User: The target is a secreted protein from Verticillium.

Target sequence: MHVPTQLAVSLLAGLATADFYLWSGSCSTSSGLKFPLSVASNSGPCSGTVWKGDWGSNIMNTTDPCNKNAEYWYKRTGSGTYDLFRDLAGTRKVGNCKDGGRVVQTCGLTPIVCSMGRIGHCKTPTCNMKN

Starting minibinder: MKLTKVTIEVVPQLGLRFYMFELETEENTILVVFYPFKNSKRVYTQLVVIPKDKSKPVMEEPFYVTKEERKELAKALLSL

Here is the predicted structure of the unmutated complex.
């Protein structure tokens, strides 16, 4: 009888922290104009919520990919790292983001095409993906 | 300042429908882009200034507007 051992392993796997990724990239419109686009997502850069990158600012904002009626404010703490807040003033810290790796992915999202880089790996209890 | 193009594009994978207003001045191409995400009370908005002088940087400023402010801004842009 090894049921208790298998159950213990399953319980440990179910305690993984909630997370999502930040993707930042460049898109072309159907007319050929380029603009930046960012996505906060736990399912890759070709679906998720829009996030606008930090162009000379230490502060960014997205819709929460786990709760579309809420948002995150990201304050840069270093190269590729951020603190995660519920408010612009930064009084309610809810998590942090670390380097997202060196992953690049192209999204053919007719009518736009985007080249997306994974810049952040964000962990927060408020984006709970348990189950 | 002259409105030269209006584009409405749908990206269902991102839950995104965006509206792009392209304006021309003597010195710049200006984009005003509204991202009225289905699940958002505010409309993410992007102002992009692309200088015709290629030695100058492209400038961009994001901000949020209410749905009513987007309507008033779009109305103003359509009158240009």
């Amino acid at each position: 009888m090894h049921v208790p051992t298998q159950l213990a392993v399953s319980l440990l796997a179910g305690l993984a922290t909630a997370d999502f990724y930040l993707w930042s990239g460049s898109c072309s419109t159907s007319s050929g104009l380029k603009f930046p686009l960012s996505v906060a997502s736990n399912s890759g850069p070709c679906s998720g919520t829009v996030w606008k990158g930090d162009w000379g600012s230490n502060i960014m904002n997205t819709t929460d990919p786990c709760n579309k009626n809420a948002e995150y404010w990201y304050k840069r703490t270093g190269s590729g790292t951020y603190d995660l807040f519920r408010d612009l003033a930064g009084t309610r810290k809810v998590g942090n983001c670390k380097d997202g790796g060196r992953v690049v992915q192209t999204c053919g999202l007719t009518p736009i095409v985007c080249s997306m880089g994974r810049i952040g790996h964000c962990k927060t209890p408020t984006c709970n993906m348990k189950n | 300042m002259k409105l030269t193009k209006v584009t409405i594009e749908v990206v269902p994978q991102l839950g995104l429908r965006f509206y792009m207003f392209e304006l021309e001045t003597e010195e710049n191409t200006i984009l005003v882009v509204f991202y009225p995400f289905k699940n958002s009370k505010r409309v993410y908005t992007q102002l992009v200034v692309i200088p015709k002088d290629k030695s100058k940087p492209v400038m961009e400023e994001p901000f949020y507007v209410t749905k009513e402010e987007r309507k008033e801004l779009a109305k103003a842009l359509l009158s240009l």

Advisor: All structures and binding outcomes here come from computed models of the complex, not from measurements.

User: What happens with L14H and F37L in the binder?

Advisor: This variant is predicted to bind worse, so the start remains the working design. Both substitutions lie in loops. Neither the start nor the variant can be placed reliably on the target, so contacts offer no explanation.

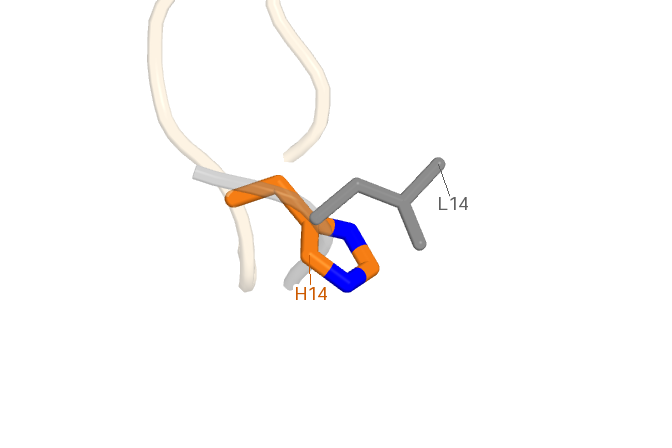
Binder L14H, with the old binder overlaid on the new pose and no target residue near enough to draw; close-ups show old side chains in gray, new ones in orange and target residues in blue. In every panel, a dashed line is a polar contact in that particular model; only those that persist from model to model count as bonds in the text.

User: How about E9V with L14M?

Advisor: Predicted binding is about the same, and the working design stays. The first strand loses a charge and the loop trades one hydrophobic side chain for another, but the binder's position remains uncertain.

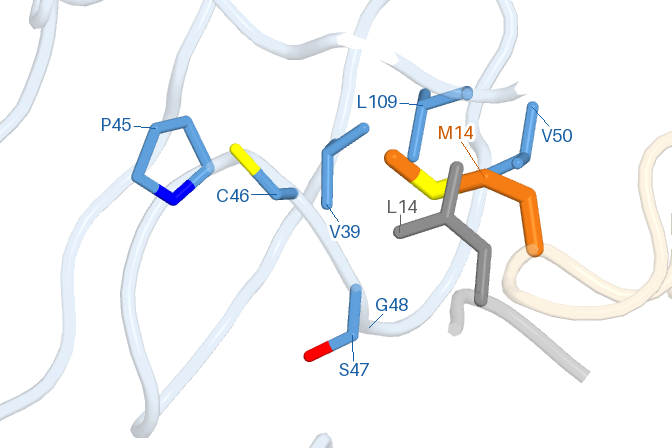
Binder L14M with target V39, P45, C46, S47, G48, V50 and L109.

User: And E22K with Y64N?

Advisor: The pair is predicted to impair binding and is dropped. It reverses a charge on the second strand and removes a ring from the fifth, with no dependable pose to show why that matters.

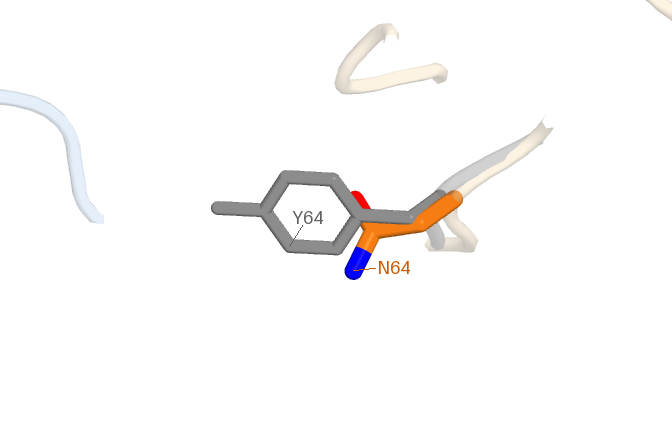
Binder Y64N, with the old binder overlaid on the new pose and no target residue in range.

User: What do V10Y and Q46L do?

Advisor: They are predicted to diminish binding, so neither is kept. The first strand gains an aromatic ring and the fourth loses a polar amide, while the docking stays unresolved.

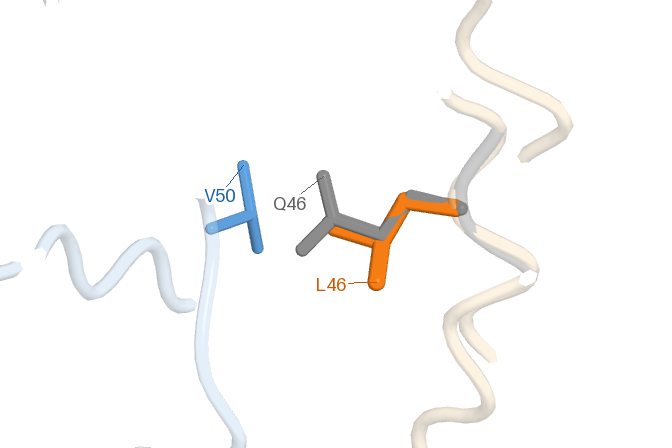
Binder Q46L with target V50, the old binder overlaid on the new pose.

User: What about Q46I with P62Y?

Advisor: This variant is also predicted to bind worse than the start and is set aside. It puts a branched hydrophobic residue on the fourth strand and tyrosine on the fifth, again without trustworthy contacts to interpret.

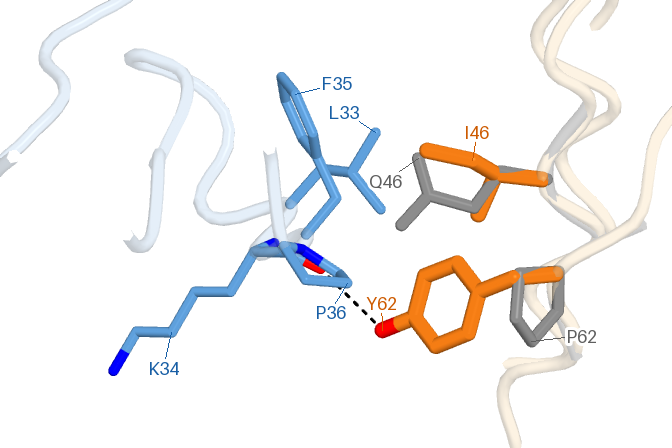
Binder P62Y and Q46I with target L33, K34, F35 and P36, the old binder overlaid on the new pose.

User: How do K5E and E9D fare?

Advisor: Together they are predicted to impair binding, leaving the working design unchanged. The first strand becomes more negative, but the complex is too uncertain to blame any particular repulsion.

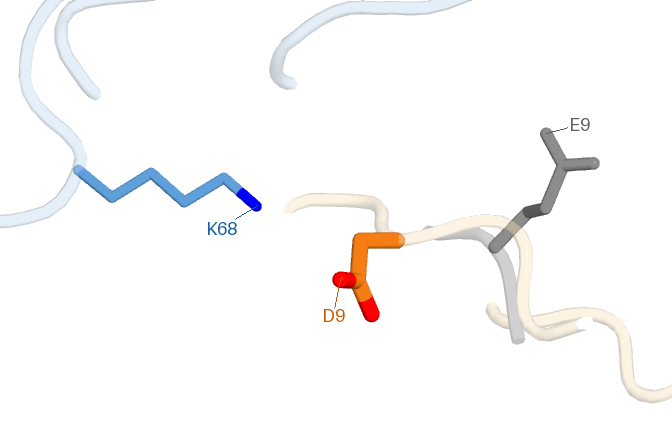
Binder E9D with target K68, the old binder overlaid on the new pose.

User: What comes of M20E and R70Q?

Advisor: This variant is predicted to bind far better and becomes the working design. The binder now has a well-defined pose, in which E20 on its second strand hydrogen-bonds to target S31. A carboxylate is a much better partner for a serine hydroxyl than methionine is, which may help fix the orientation. Binder Q70, in the helix, makes no consistent target contact, though the two substitutions' effects cannot be separated.

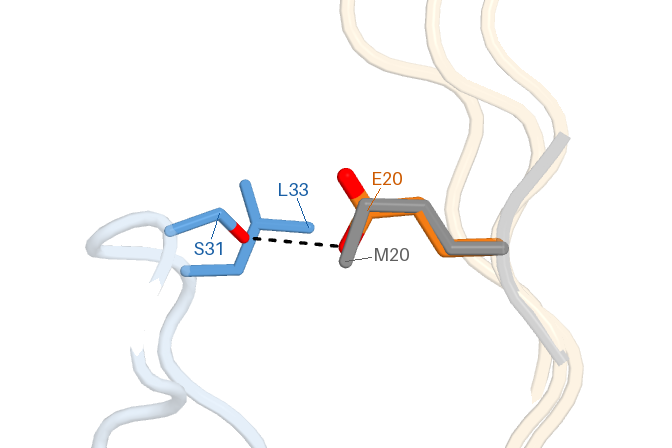
Binder M20E with target S31 and L33, the old binder overlaid on the new pose.

User: On that design, what do V11I and Y44K do?

Advisor: They are predicted to diminish binding sharply and are discarded. In the working design, binder V11 rests against target L109 and I112, and binder Y44 against target F35 and P36. The variant has no reliable pose. Isoleucine may crowd the first patch, or charged lysine may be a poor replacement for a ring on the second.

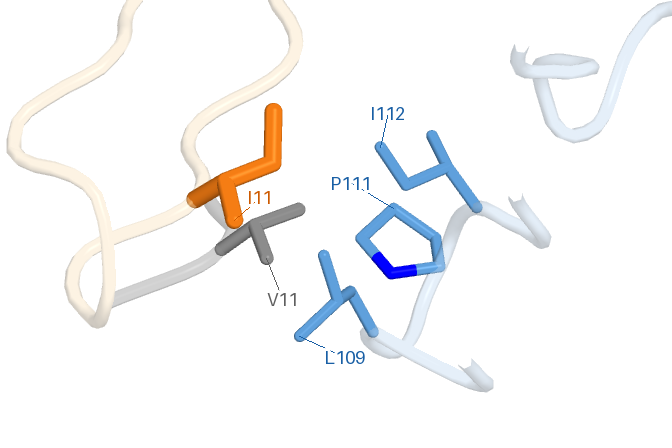
Binder V11I with target L109, P111 and I112.

User: And N39D with R42D?

Advisor: The pair is predicted to improve binding, and both are carried forward. Binder R42, on the fourth strand, lies against target K52, bringing positive charges together. D42 has no persistent contact in this model, so relief of that repulsion is a plausible reason. Binder loop residue 39 goes from grazing target T63 to grazing T49 and V50, and binder L14 loses contact with target S47.

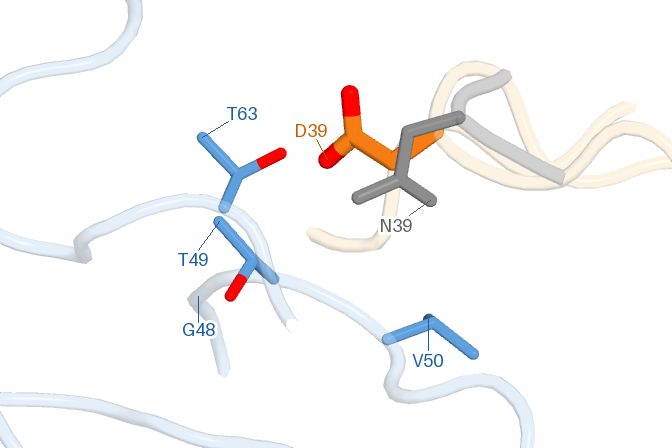
Binder N39D with target G48, T49, V50 and T63.

User: What is the effect of E20N and Y35V?

Advisor: The variant is predicted to bind far worse, so the binder keeps E20 and Y35. The hydrogen bond from E20 to target S31 disappears, as does the packing of Y35 against target F35, perhaps because both replacements are too short. Binder L16 and F18 also lose target F35 and P111, respectively, while binder L14 shifts from target L37 toward V39, C46 and S47.

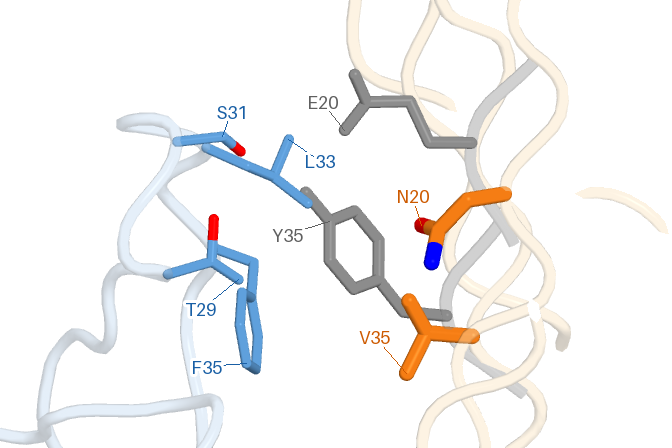
Binder Y35V and E20N with target T29, S31, L33 and F35.

User: How about L14Y with T45S?

Advisor: These are predicted to boost binding, and both join the working design. Binder L14 touches target L37 and L109. Y14 keeps those, reaches V39, P45, C46, S47 and I112, and hydrogen-bonds to the P45 backbone. Neighboring binder Q13 gains a backbone-to-backbone hydrogen bond with target G48. Tyrosine seems to suit this largely hydrophobic site by filling it while offering a hydroxyl to its edge. Binder residue 45 makes no lasting contact before or after, but an indirect contribution remains possible.

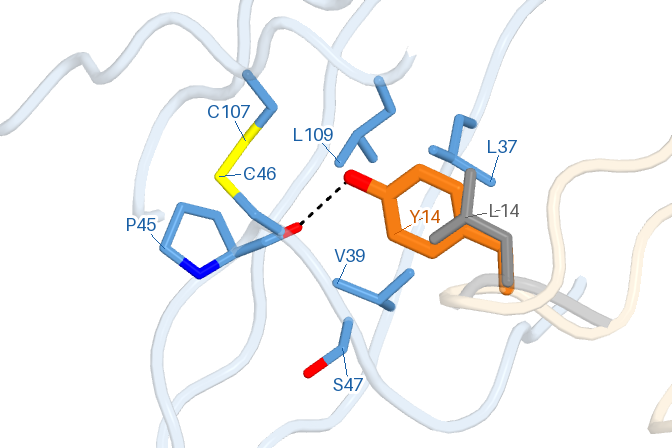
Binder L14Y with target L37, V39, P45, C46, S47, C107 and L109.

User: What happens with Y14L and F18K?

Advisor: They are predicted to impair binding severely and are not kept. The binder no longer docks in a dependable way. Besides giving up the Y14 ring, it loses F18, which lies against target T29, P111 and I112. Earlier designs hold a pose with L14, which suggests that lysine on this mostly nonpolar patch adds to the damage.

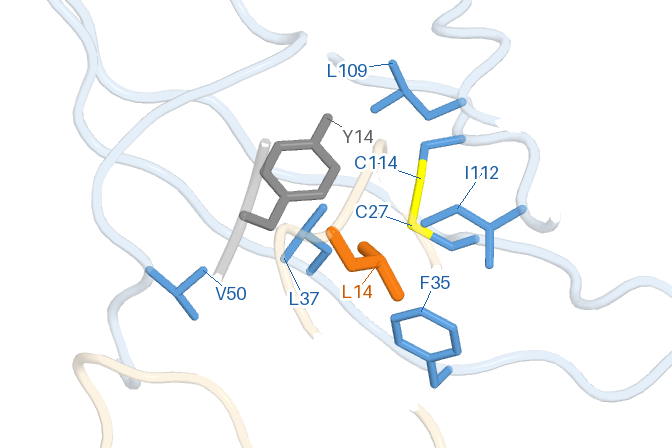
Binder Y14L with target F35, L37, V50, L109 and I112, the variant overlaid on the earlier design's pose.

User: And V33A with F37L?

Advisor: This variant is predicted to bind much worse, so the working design stands. Binder V33, on the third strand, sits against target L33, which alanine only brushes. Binder F37 spans target F35, L37 and V50, whereas leucine retains only V50. Binder E20 gains a hydrogen bond to target T29 and contact with L33, apparently too little to offset the lost hydrophobic packing.

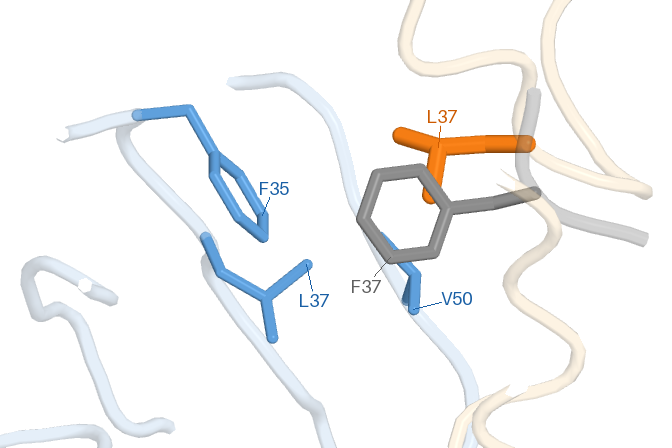
Binder F37L with target F35, L37 and V50.

User: What do E9K and V11T do?

Advisor: They are predicted to diminish binding greatly, and neither stays. Binder E9 contacts target P111, next to where binder V11 meets target L109 and I112; with the substitutions, the pose becomes uncertain. Threonine is about valine's size but brings a hydroxyl to a nonpolar patch. That could be costly, though the charge reversal may matter too.

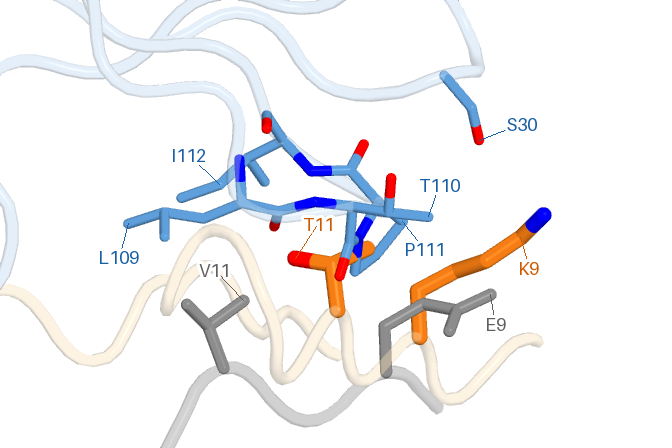
Binder V11T and E9K with target S30, L109, T110, P111 and I112, the variant overlaid on the earlier design's pose.

User: How does Q13W with F37V turn out?

Advisor: It is predicted to bind far worse and is dropped. Binder Q13 touches target S47 and L109 and bonds to G48 through its backbone. Tryptophan keeps only L109, and binder Y14 loses that same residue, suggesting that the bulky ring displaces the loop. Valine at binder position 37, like leucine, holds target V50 but loses F35 and L37.

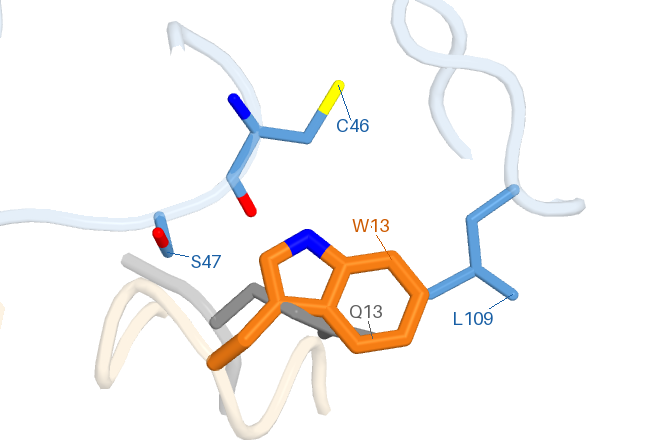
Binder Q13W with target C46, S47 and L109.

User: What about Y35L and D39H?

Advisor: The pair is predicted to impair binding strongly, so the working design is unchanged. Binder L35 still meets target F35. Where binder D39 only skims the target, H39 hydrogen-bonds to target N61 and T63 and touches T62. Meanwhile, binder F18 loses target P111, and binder D42 loses a salt bridge to target K52 that is present in the working design. The new bonds may come at the price of a poorer fit elsewhere.

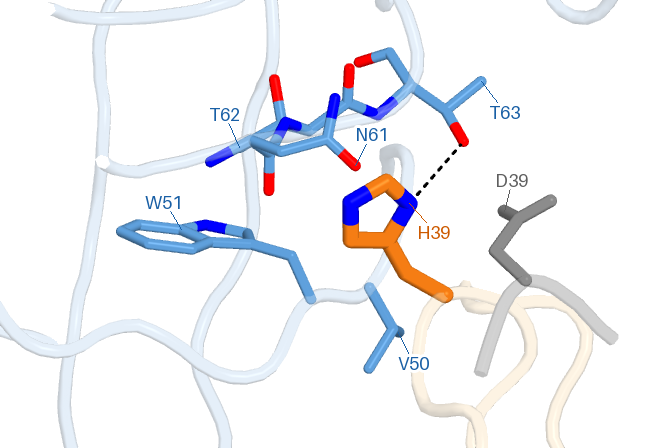
Binder D39H with target V50, W51, N61, T62 and T63, the old binder overlaid on the new pose.

User: And F37Y with Y64E?

Advisor: This variant is predicted to bind worse and is not adopted. Binder Y37 keeps phenylalanine's contacts, adds target W51 and K52, and hydrogen-bonds to the target P36 backbone. Binder E64 touches target K52 as Y64 does and adds a salt bridge, but binder D42 loses its own bridge to that lysine. One bridge may simply replace another, and the contacts do not clearly explain the decline.

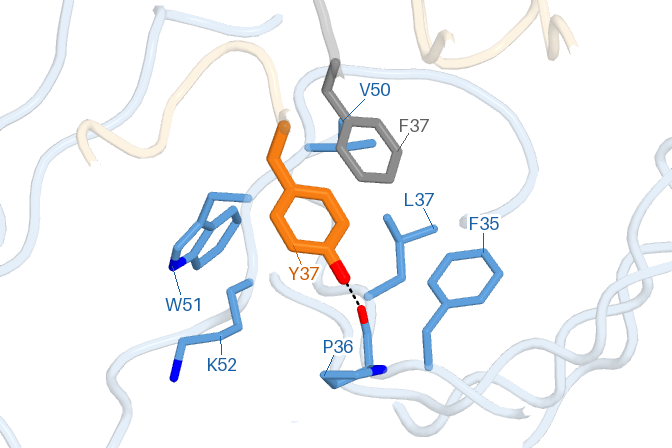
Binder F37Y with target F35, P36, L37, V50, W51 and K52.

User: Which design is best overall?

Advisor: The one carrying L14Y, M20E, N39D, R42D, T45S and R70Q, which is predicted to bind far better than the start and has a confidently modelled interface.

Final sequence: MKLTKVTIEVVPQYGLRFYEFELETEENTILVVFYPFKDSKDVYSQLVVIPKDKSKPVMEEPFYVTKEEQKELAKALLSL

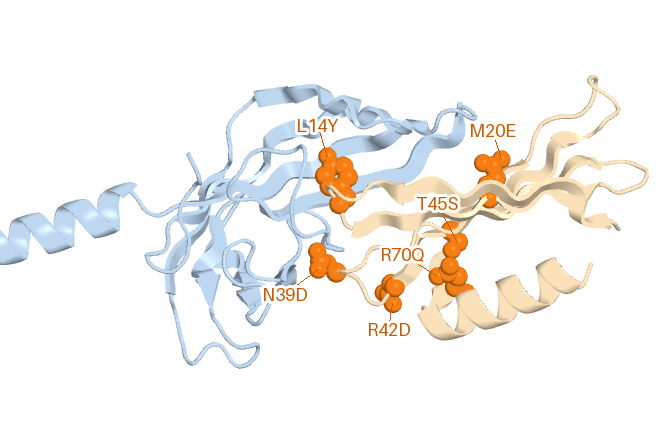
The whole final complex, with the target in pale blue, the binder in pale orange and side chains that differ from the start as orange spheres.

User: What does this target want from a binder?

Advisor: The predictions favor broad hydrophobic and aromatic packing on the target's strands, although paired substitutions make each single-position preference an inference. Binder Y14 fills the site between target L37, L109 and the P45 loop. Binder V11 and F18 cover the patch formed by target L109, P111 and I112. Binder L16, Y35, F37 and Y44 gather around target F35, and binder V33 meets target L33.

Around that core, the models favor glutamate at binder position 20 to reach target S31, glutamine at 13 with its backbone bonded to target G48, and aspartate over arginine at 42, near target K52.

They disfavor variants that shrink binder residues 33, 35 or 37, put lysine at 18 or 44, replace valine at 11, or place tryptophan at 13. Extra hydrogen bonds alone do not ensure better predicted binding, particularly when existing contacts are lost along the way.